The binder covers a mostly helical surface on an EthD domain-containing protein from Alphaproteobacteria. Alanines and tryptophans form a nonpolar patch there, accompanied by charged arginine, glutamate and aspartate side chains.

Target sequence: MPAAFFIVRATVTDPAKRAAFDAWYSREHVPDAVKSFGATRAWRYWSLTEPSLHHAMYQFPDQDALDRAMSGPHLDRLIADFNRDWPDETRTREMLVLAEEFVP

Starting minibinder, 89 residues: MYKVTEKQKKALKEIVEVIAELGTDGVASEGYQIVLRSMFRRHFPKATKEDLEEVVFEALVEAAKELGYDLKISLKDGKFEVSIKPLPQ

Predicted starting complex, target first:
């Protein structure tokens, strides 16, 4: 069964907020999300072409695991936590299924 | 009466380390106020404002002393007012 992924993109328009947003995501949000979703791995990125754009990516063993995480109560709670702390920062989301992993 | 657990005392040492990294000026920023508020909310979810001011902050000051810092903290209008400096050698 192929791995599946959940991606959250956040736009931090105010450059003065980015360092604290980075620290909050690292110390508070990703650990909570990984534990709550049952993700097997997670990554965070700042975009090189759009400096305001932050990505968080969560890996799941398969699409069934992703679907369970997204349909449970944790997604709504994590969204609420984000909105409480970062009301001005907008987000988009994506769900992916691994088509190919190429290992050289 | 609100009591600070052993797990929460460990979390207070983590909070001291964050404050020490940021310094007094860093903590004053809007962004890092969010970080601190989130940390206190996660580790002390049942603490009222009064519990924070009367019990938790005193435990934080004691944790700071154990780590070698003179830390002062209060809440004013929902914002943490913090100063931190090394204790004399």
């Amino acid at each position: 069964m192929p791995a599946a992924f959940f991606i959250v993109r956040a736009t931090v328009t105010d450059p003065a907020k980015r360092a604290a947003f980075d620290a909050w995501y690292s110390r508070e949000h990703v650990p909570d999300a990984v534990k709550s979703f049952g993700a097997t791995r997670a990554w965070r990125y700042w975009s090189l072409t759009e400096p305001s754009l932050h990505h968080a990516m969560y890996q799941f063993p398969d699409q069934d695991a992703l679907d369970r995480a997204m349909s449970g109560p944790h997604l709504d709670r994590l969204i609420a936590d984000f909105n409480r702390d970062w009301p001005d920062e907008t987000r988009t989301r994506e769900m992916l299924v691994l088509a190919e992993e190429f290992v050289p | 009466m609100y009591k600070v657990t052993e797990k929460q005392k460990k979390a207070l040492k983590e909070i001291v380390e964050v404050i020490a990294e940021l310094g007094t000026d860093g903590v004053a920023s809007e962004g890092y106020q969010i970080v601190l508020r989130s940390m206190f909310r996660r580790h002390f979810p049942k603490a009222t404002k009064e519990d924070l001011e009367e019990v938790v902050f005193e435990a934080l000051v004691e944790a700071a002393k154990e780590l070698g810092y003179d830390l002062k903290i209060s809440l004013k209008d929902g914002k943490f007012e913090v100063s931190i400096k090394p204790l004399p050698q």

All structures and outcomes here are computed predictions, not laboratory measurements. The binder initially meets the target through helices 1 and 2. Each trial mutates the parent, the best design so far, and residues belong to the binder unless marked as the target's.

## Trial 1: positions 30 and 41

Problem: Would Glu30→Tyr and Arg41→Trp, both in helix 2, help or hurt the interaction?

Solution: They are predicted to hurt greatly. In the parent, Glu30 grazes target Lys17, while Arg41 forms a salt bridge with target Asp85 and lies against target Arg84 despite their like charges. The variant cannot be placed reliably, perhaps partly because tryptophan cannot replace that bridge.

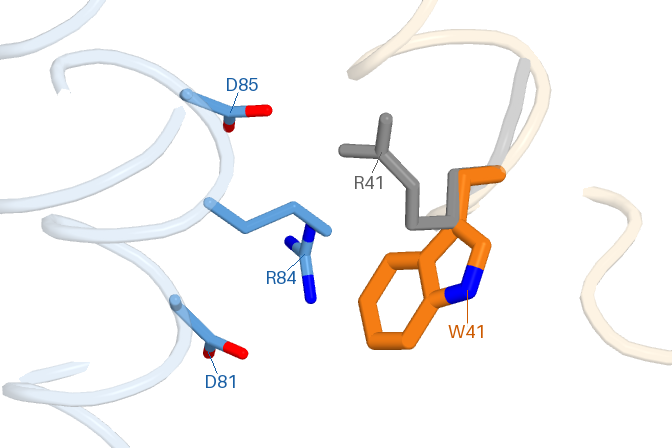
Arg41→Trp overlaid on the parent's pose, with the old side chain gray, the new one orange, and target Asp81, Arg84 and Asp85 blue. Each close-up shows one of several predicted models, with close polar atoms joined by dashes; the text counts only contacts that most of the models share.

## Trial 2: positions 21 and 30

Problem: Do Glu21→Asp and Glu30→Gln make the binder less effective?

Solution: Yes, far less, by prediction. Glu21 in helix 1 pairs with target Arg27, and the shorter aspartate may fall short of it. However, no dependable pose emerges, and the change at Glu30 could contribute.

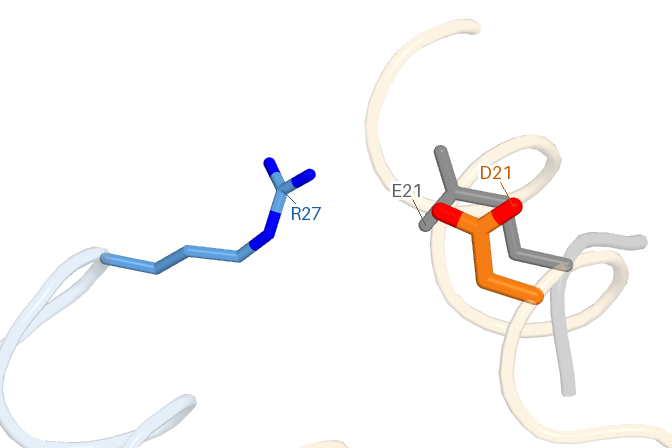
Glu21→Asp with target Arg27.

## Trial 3: positions 18 and 38

Problem: How would Val18→Trp and Ser38→Tyr change the interaction?

Solution: They are expected to weaken it. Val18 in helix 1 rests on target Arg27, and Ser38 in helix 2 hydrogen-bonds to target Trp24 and Glu28. Large rings may not fit where these small residues sit, although the variant's placement is uncertain.

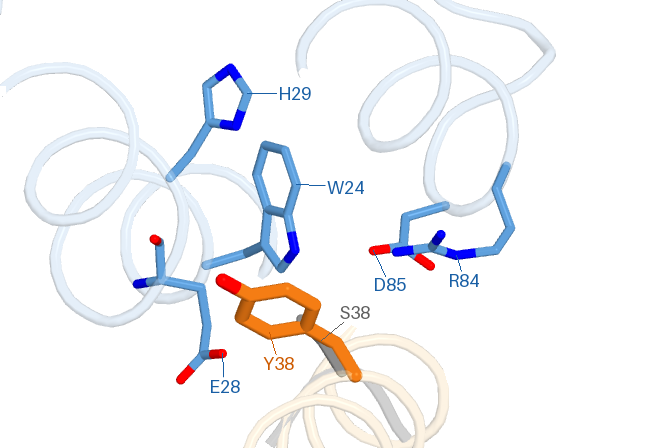
Ser38→Tyr overlaid on the parent's pose, with target Trp24, Glu28 and Asp85.

## Trial 4: positions 35 and 42

Problem: Would Val35→Lys and Arg42→Asn, in helix 2, help or hurt?

Solution: Neither, really, in the prediction, so the parent stays. Val35 sits against target Ala20 and Trp24, and Arg42 pairs with target Glu28. The variant adopts a different pose: Lys35 reaches target Ser71, Gly72 and Asp76, forming a salt bridge with the last, while Asn42 skims target Arg68 and Ser71. The tie therefore does not show that the original interface tolerates these mutations.

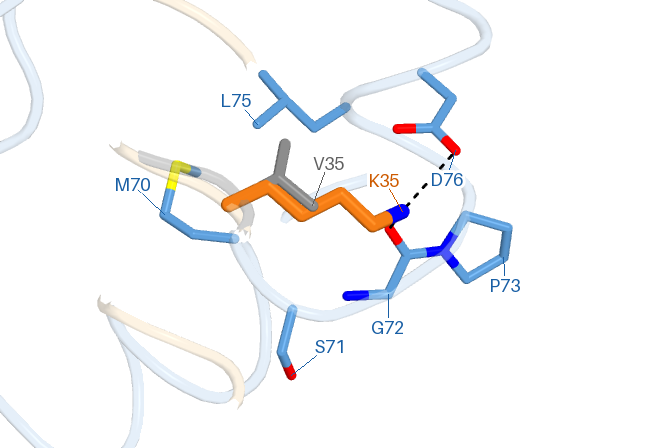
Val35→Lys with target Ser71, Gly72 and Asp76, the parent overlaid on the new pose.

## Trial 5: positions 14 and 35

Problem: Do Glu14→Arg and Val35→Thr render the binder less effective?

Solution: Yes, predicted binding is much poorer, with no trustworthy pose. Glu14 in helix 1 pairs with target Arg27, which arginine would probably repel. Threonine also brings a hydroxyl to Val35's nonpolar site. Either could be responsible.

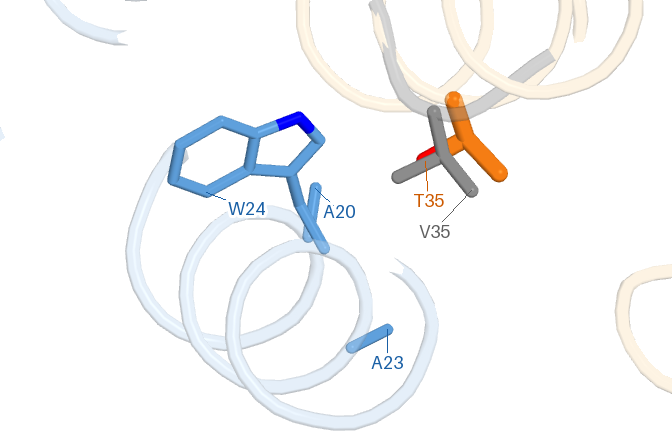
Val35→Thr overlaid on the parent's pose, with target Ala20, Ala23 and Trp24.

## Trial 6: positions 10 and 72

Problem: How would Lys10→Glu in helix 1 and Lys72→Glu in strand 1 change the interaction?

Solution: They are predicted to strengthen it, and both carry forward. Neither position holds a steady target contact before or after. Elsewhere, Glu21 loses its bridge to target Arg27, and Met39 leaves target Glu28. The contacts do not explain the gain.

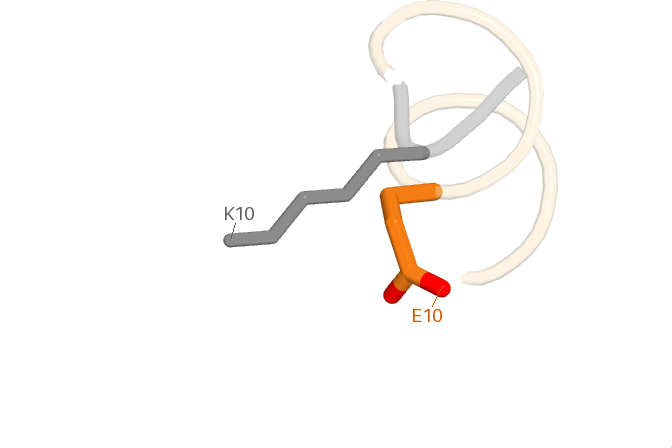
Lys10→Glu, with no target residue near enough to draw.

## Trial 7: positions 25, 28 and 33

Problem: Would Asp25→Gln in helix 1, Ala28→Pro in the following loop and Gln33→Asn in helix 2 help or hurt?

Solution: They help predicted binding and join the parent. None of the old residues contacts the target steadily. Now Gln25 brushes target Ala19 and Pro28 brushes target Ala16, while Asn33 stays clear. Glu17 and Glu21 gain salt bridges to target Arg27, and Glu14 packs against it, though Tyr32 and Val35 lose packing on target Ala20 and Trp24, respectively. Better charge pairing may outweigh those losses.

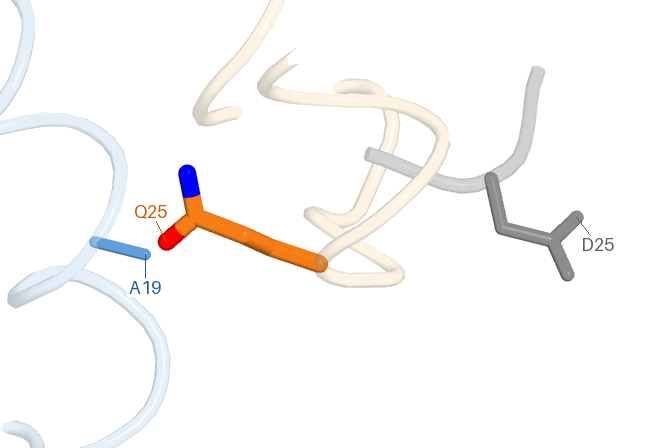
Asp25→Gln with target Ala19, the parent overlaid on the new pose.

## Trial 8: positions 16 and 31

Problem: Do Val16→Ala in helix 1 and Gly31→Ala in helix 2 make the binder less effective?

Solution: No, more effective as modelled, and both are kept. Position 16 stays off the interface. Gly31 only grazes target Ala20, whereas Ala31 rests against target Lys17. Leu22 also settles onto target Ala19 and Ala20, and Pro28 onto target Ala16. Alanine may steady helix 2 better than glycine, but neither mutation is tested alone.

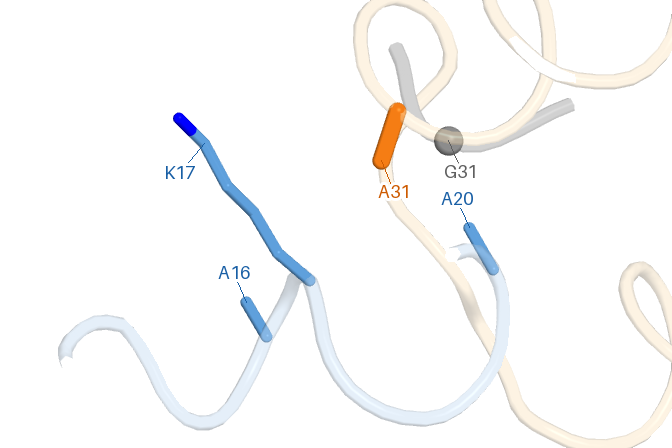
Gly31→Ala with target Ala16, Lys17 and Ala20.

## Trial 9: position 32

Problem: How would Tyr32→Ile, in helix 2, change the interaction?

Solution: It strengthens the computed interaction, giving a new parent. Tyrosine just reaches target Ala20, and isoleucine makes no lasting contact. Leu22 extends its packing to target Ala23, while Glu14 lets go of target Arg27 and Ala31 of target Lys17. The benefit may be indirect, with removal of the ring letting Leu22 seat better.

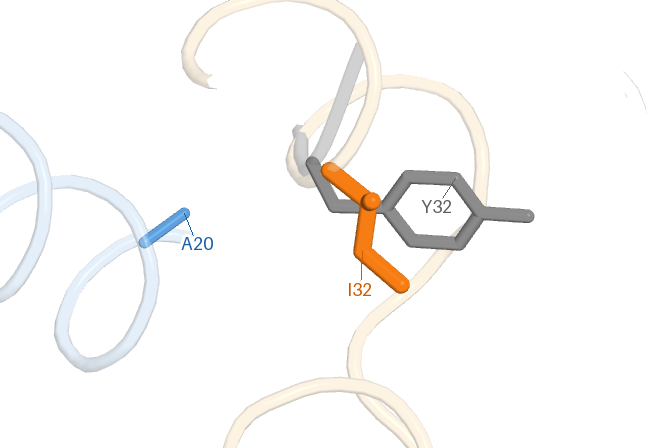
Tyr32→Ile with target Ala20.

## Trial 10: positions 22 and 35

Problem: Would Leu22→Asn in helix 1 and Val35→Ala help or hurt?

Solution: They are expected to hurt badly. Together, Leu22 and Val35 cover target Ala19, Ala20, Ala23 and Trp24. The variant has no convincing pose, plausibly because polar asparagine and short alanine cover this nonpolar patch poorly.

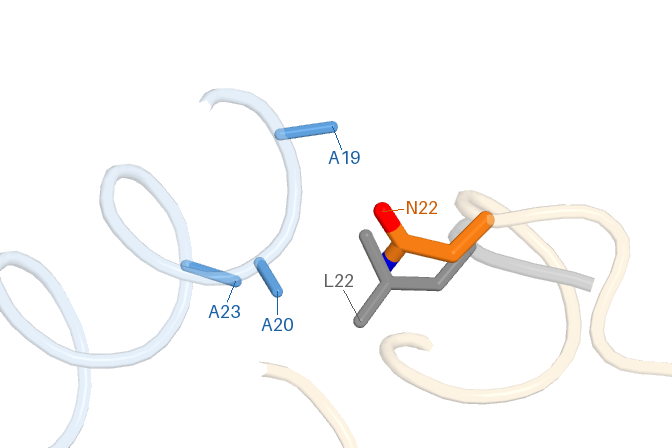
Leu22→Asn overlaid on the parent's pose, with target Ala19, Ala20 and Ala23.

## Trial 11: positions 25 and 38

Problem: Do Gln25→Glu and Ser38→Asp render the binder less effective?

Solution: Yes, far less in the prediction. Position 25 still skims target Ala19. Asp38 keeps serine's hydrogen bond to target Trp24 but loses the one to target Glu28, and brings negative charge near target Glu28 and Asp85. Met39 and Arg42 also lose contacts with target Arg27. Repulsion is a likely contributor.

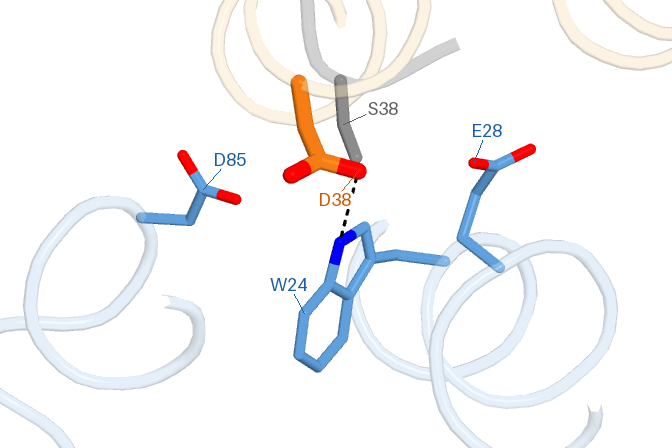
Ser38→Asp with target Trp24, Glu28 and Asp85.

## Trial 12: positions 17, 39 and 42

Problem: How would Glu17→Tyr, Met39→Asn and Arg42→Tyr change the interaction?

Solution: They are predicted to weaken it sharply. In the parent, Glu17 pairs with target Arg27, Met39 lies across target Arg27 and Glu28, and Arg42 bonds to the former's backbone and the latter's charge. Removing two salt bridges and a flexible nonpolar chain may explain why no reliable pose remains.

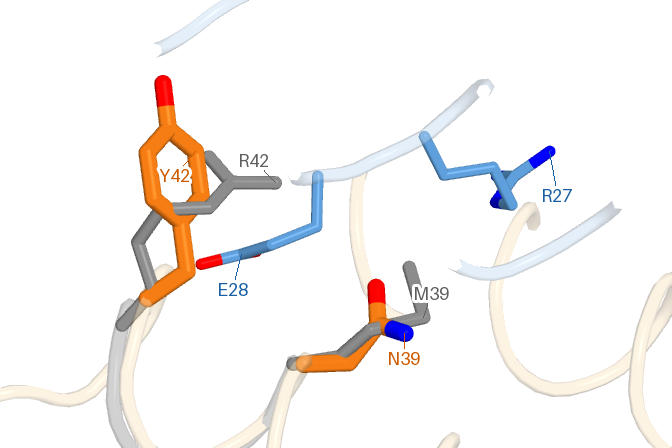
Met39→Asn and Arg42→Tyr with target Arg27 and Glu28.

## Trial 13: position 31

Problem: Would Ala31→Thr help or hurt?

Solution: It hurts modelled binding severely. Alanine lightly touches target Ala16 and Ala20, whereas threonine leans on target Lys17. That shift alone does not explain the loss, though threonine's branching near the backbone may suit the helix poorly.

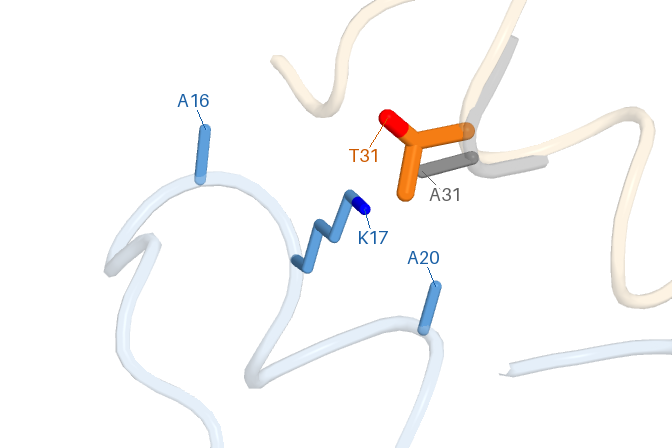
Ala31→Thr with target Ala16, Lys17 and Ala20.

## Trial 14: position 17

Problem: Does Glu17→Gln, in helix 1, make the binder less effective?

Solution: No, it is predicted to be about equally effective, and the parent stays. The salt bridge to target Arg27 fades to a light touch, but Glu14 now pairs with that arginine. One glutamate apparently stands in for another.

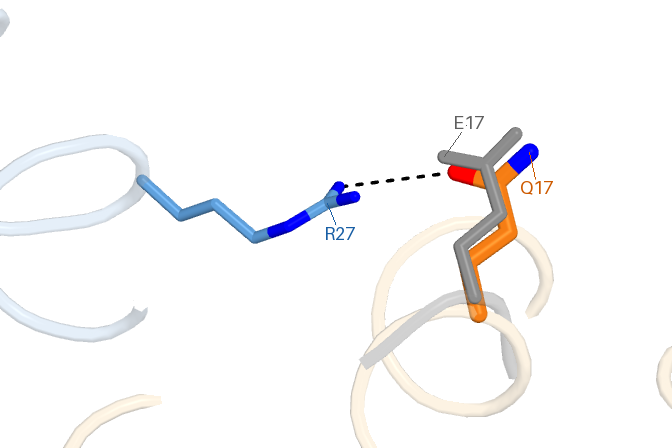
Glu17→Gln with target Arg27.

## Trial 15: position 34

Problem: How would Ile34→Tyr, in helix 2, change the interaction?

Solution: It is expected to weaken it. Isoleucine fits against target Asp85 and Trp86, while tyrosine lies against target Lys17 and Trp86. Despite some new contacts elsewhere, Ser38 loses its hydrogen bond to target Glu28, Pro28 leaves target Ala16, and Met39 leaves target Arg27. The larger ring may nudge the binder out of register.

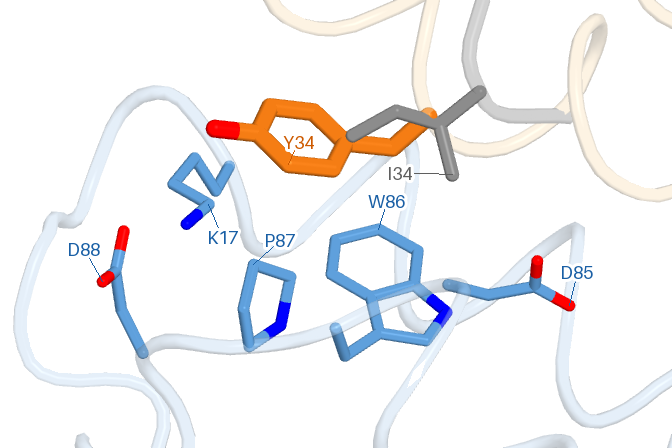
Ile34→Tyr with target Lys17, Asp85 and Trp86.

## Trial 16: positions 31, 35 and 39

Problem: Would Ala31→Asp, Val35→Lys and Met39→Leu help or hurt?

Solution: They hurt computed binding greatly, leaving the pose unresolved. Ala31 and Val35 face nonpolar surface around target Ala20, where burying charges is probably costly. Leucine may also fit target Arg27 and Glu28 less well than methionine. These effects cannot be separated.

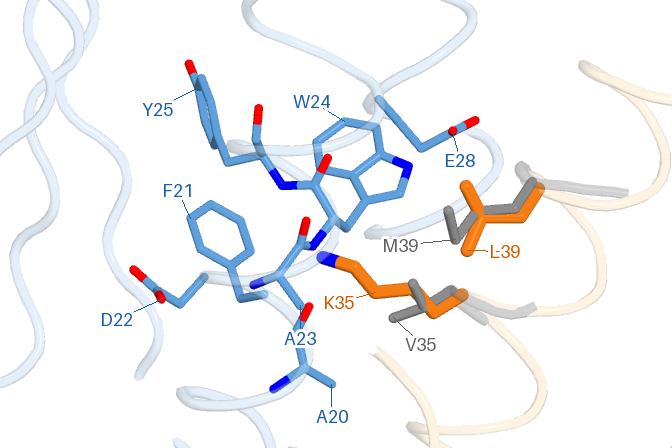
Val35→Lys and Met39→Leu overlaid on the parent's pose, with target Ala20, Trp24 and Glu28.

## Trial 17: positions 22 and 41

Problem: Do Leu22→Ile and Arg41→Tyr render the binder less effective?

Solution: Yes, much less, as modelled. Ile22 keeps target Ala19 and Ala20 but misses target Ala23. Tyr41 gives up arginine's contacts with target Arg84 and Asp85, and Ser38 loses its hydrogen bond to target Trp24. New salt bridges, from Arg37 to target Asp85 and Glu14 to target Arg27, apparently cannot compensate.

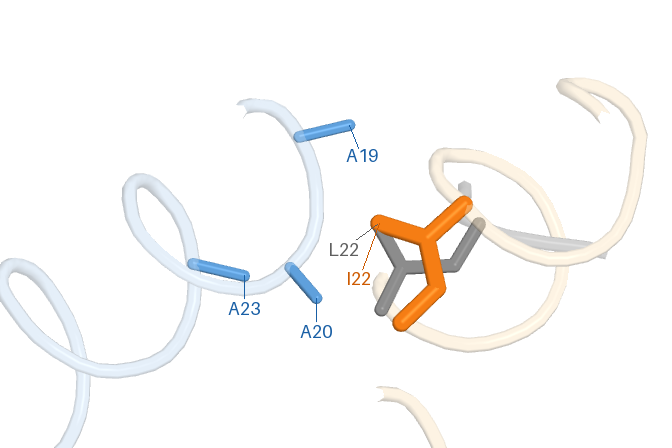
Leu22→Ile with target Ala19, Ala20 and Ala23.

## Trial 18: positions 18 and 31

Problem: How would Val18→Ile and Ala31→Met change the interaction?

Solution: They greatly weaken the predicted interaction. Ile18 keeps target Arg27 and adds target Ala23, while Met31 reaches target Lys17. However, Glu21 loses its bridge to target Arg27, and Pro28 comes off target Ala16. Added bulk may create local contacts at the expense of others.

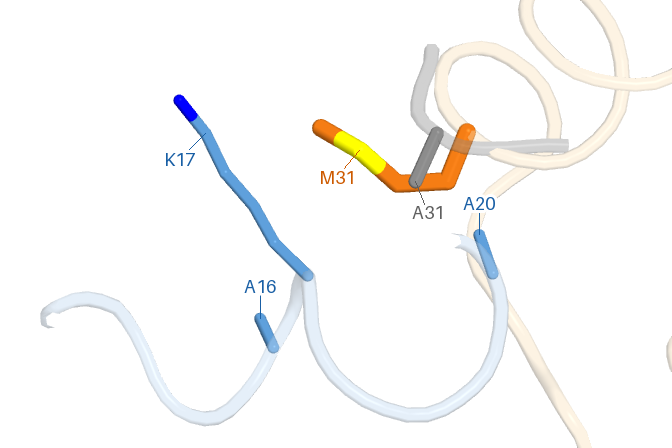
Ala31→Met with target Ala16, Lys17 and Ala20.

## Trial 19: positions 28 and 31

Problem: Would Pro28→Val and Ala31→Trp help or hurt?

Solution: Neither, really: predicted binding is similar, so the parent stays. Val28 loses proline's contact with target Ala16, and Trp31 rests on target Lys17. Arg41's bridge to target Asp85 disappears, while Glu14 gains one to target Arg27. With tryptophan tolerated in this pairing, size alone cannot explain the results at position 31.

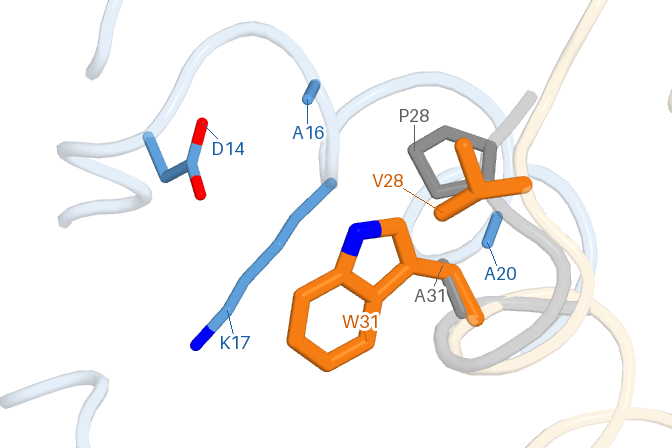
Ala31→Trp and Pro28→Val with target Asp14, Ala16, Lys17 and Ala20.

## What the predictions favor

The best design comes from trial 9, with a confident modelled interface and far better predicted binding than the start. It carries Lys10→Glu, Val16→Ala, Asp25→Gln, Ala28→Pro, Gly31→Ala, Tyr32→Ile, Gln33→Asn and Lys72→Glu.

Final sequence: MYKVTEKQKEALKEIAEVIAELGTQGVPSEAINIVLRSMFRRHFPKATKEDLEEVVFEALVEAAKELGYDLEISLKDGKFEVSIKPLPQ

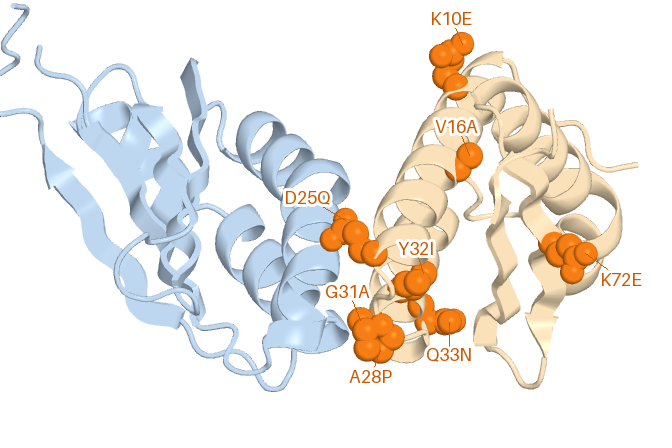
The final complex, with the target pale blue, the binder pale orange, and side chains that differ from the start as orange spheres.

The predictions favor moderately sized nonpolar side chains over the target's alanines and tryptophans: Leu22 on target Ala19, Ala20 and Ala23, Pro28 on target Ala16, Val35 on target Ala20 and Trp24, and Ile34 on target Trp86. Val18 and Met39 add packing against target Arg27.

Around that patch, they favor complementary charges. Glu17 and Glu21 meet target Arg27, although Glu17 can give way to glutamine. Arg41 pairs with target Asp85 and Arg42 with target Glu28, while small, neutral Ser38 hydrogen-bonds to target Trp24 and Glu28.

The clearest things to avoid are threonine at 31 and tyrosine at 34, each tested alone. Combined mutations also argue, less directly, against acid or bulk at 38, polar residues at 22 or 35 in this pose, and aromatic replacements for Arg41 or Arg42. Every predicted gain comes from mutating positions with little or no target contact, while the main interface residues are kept.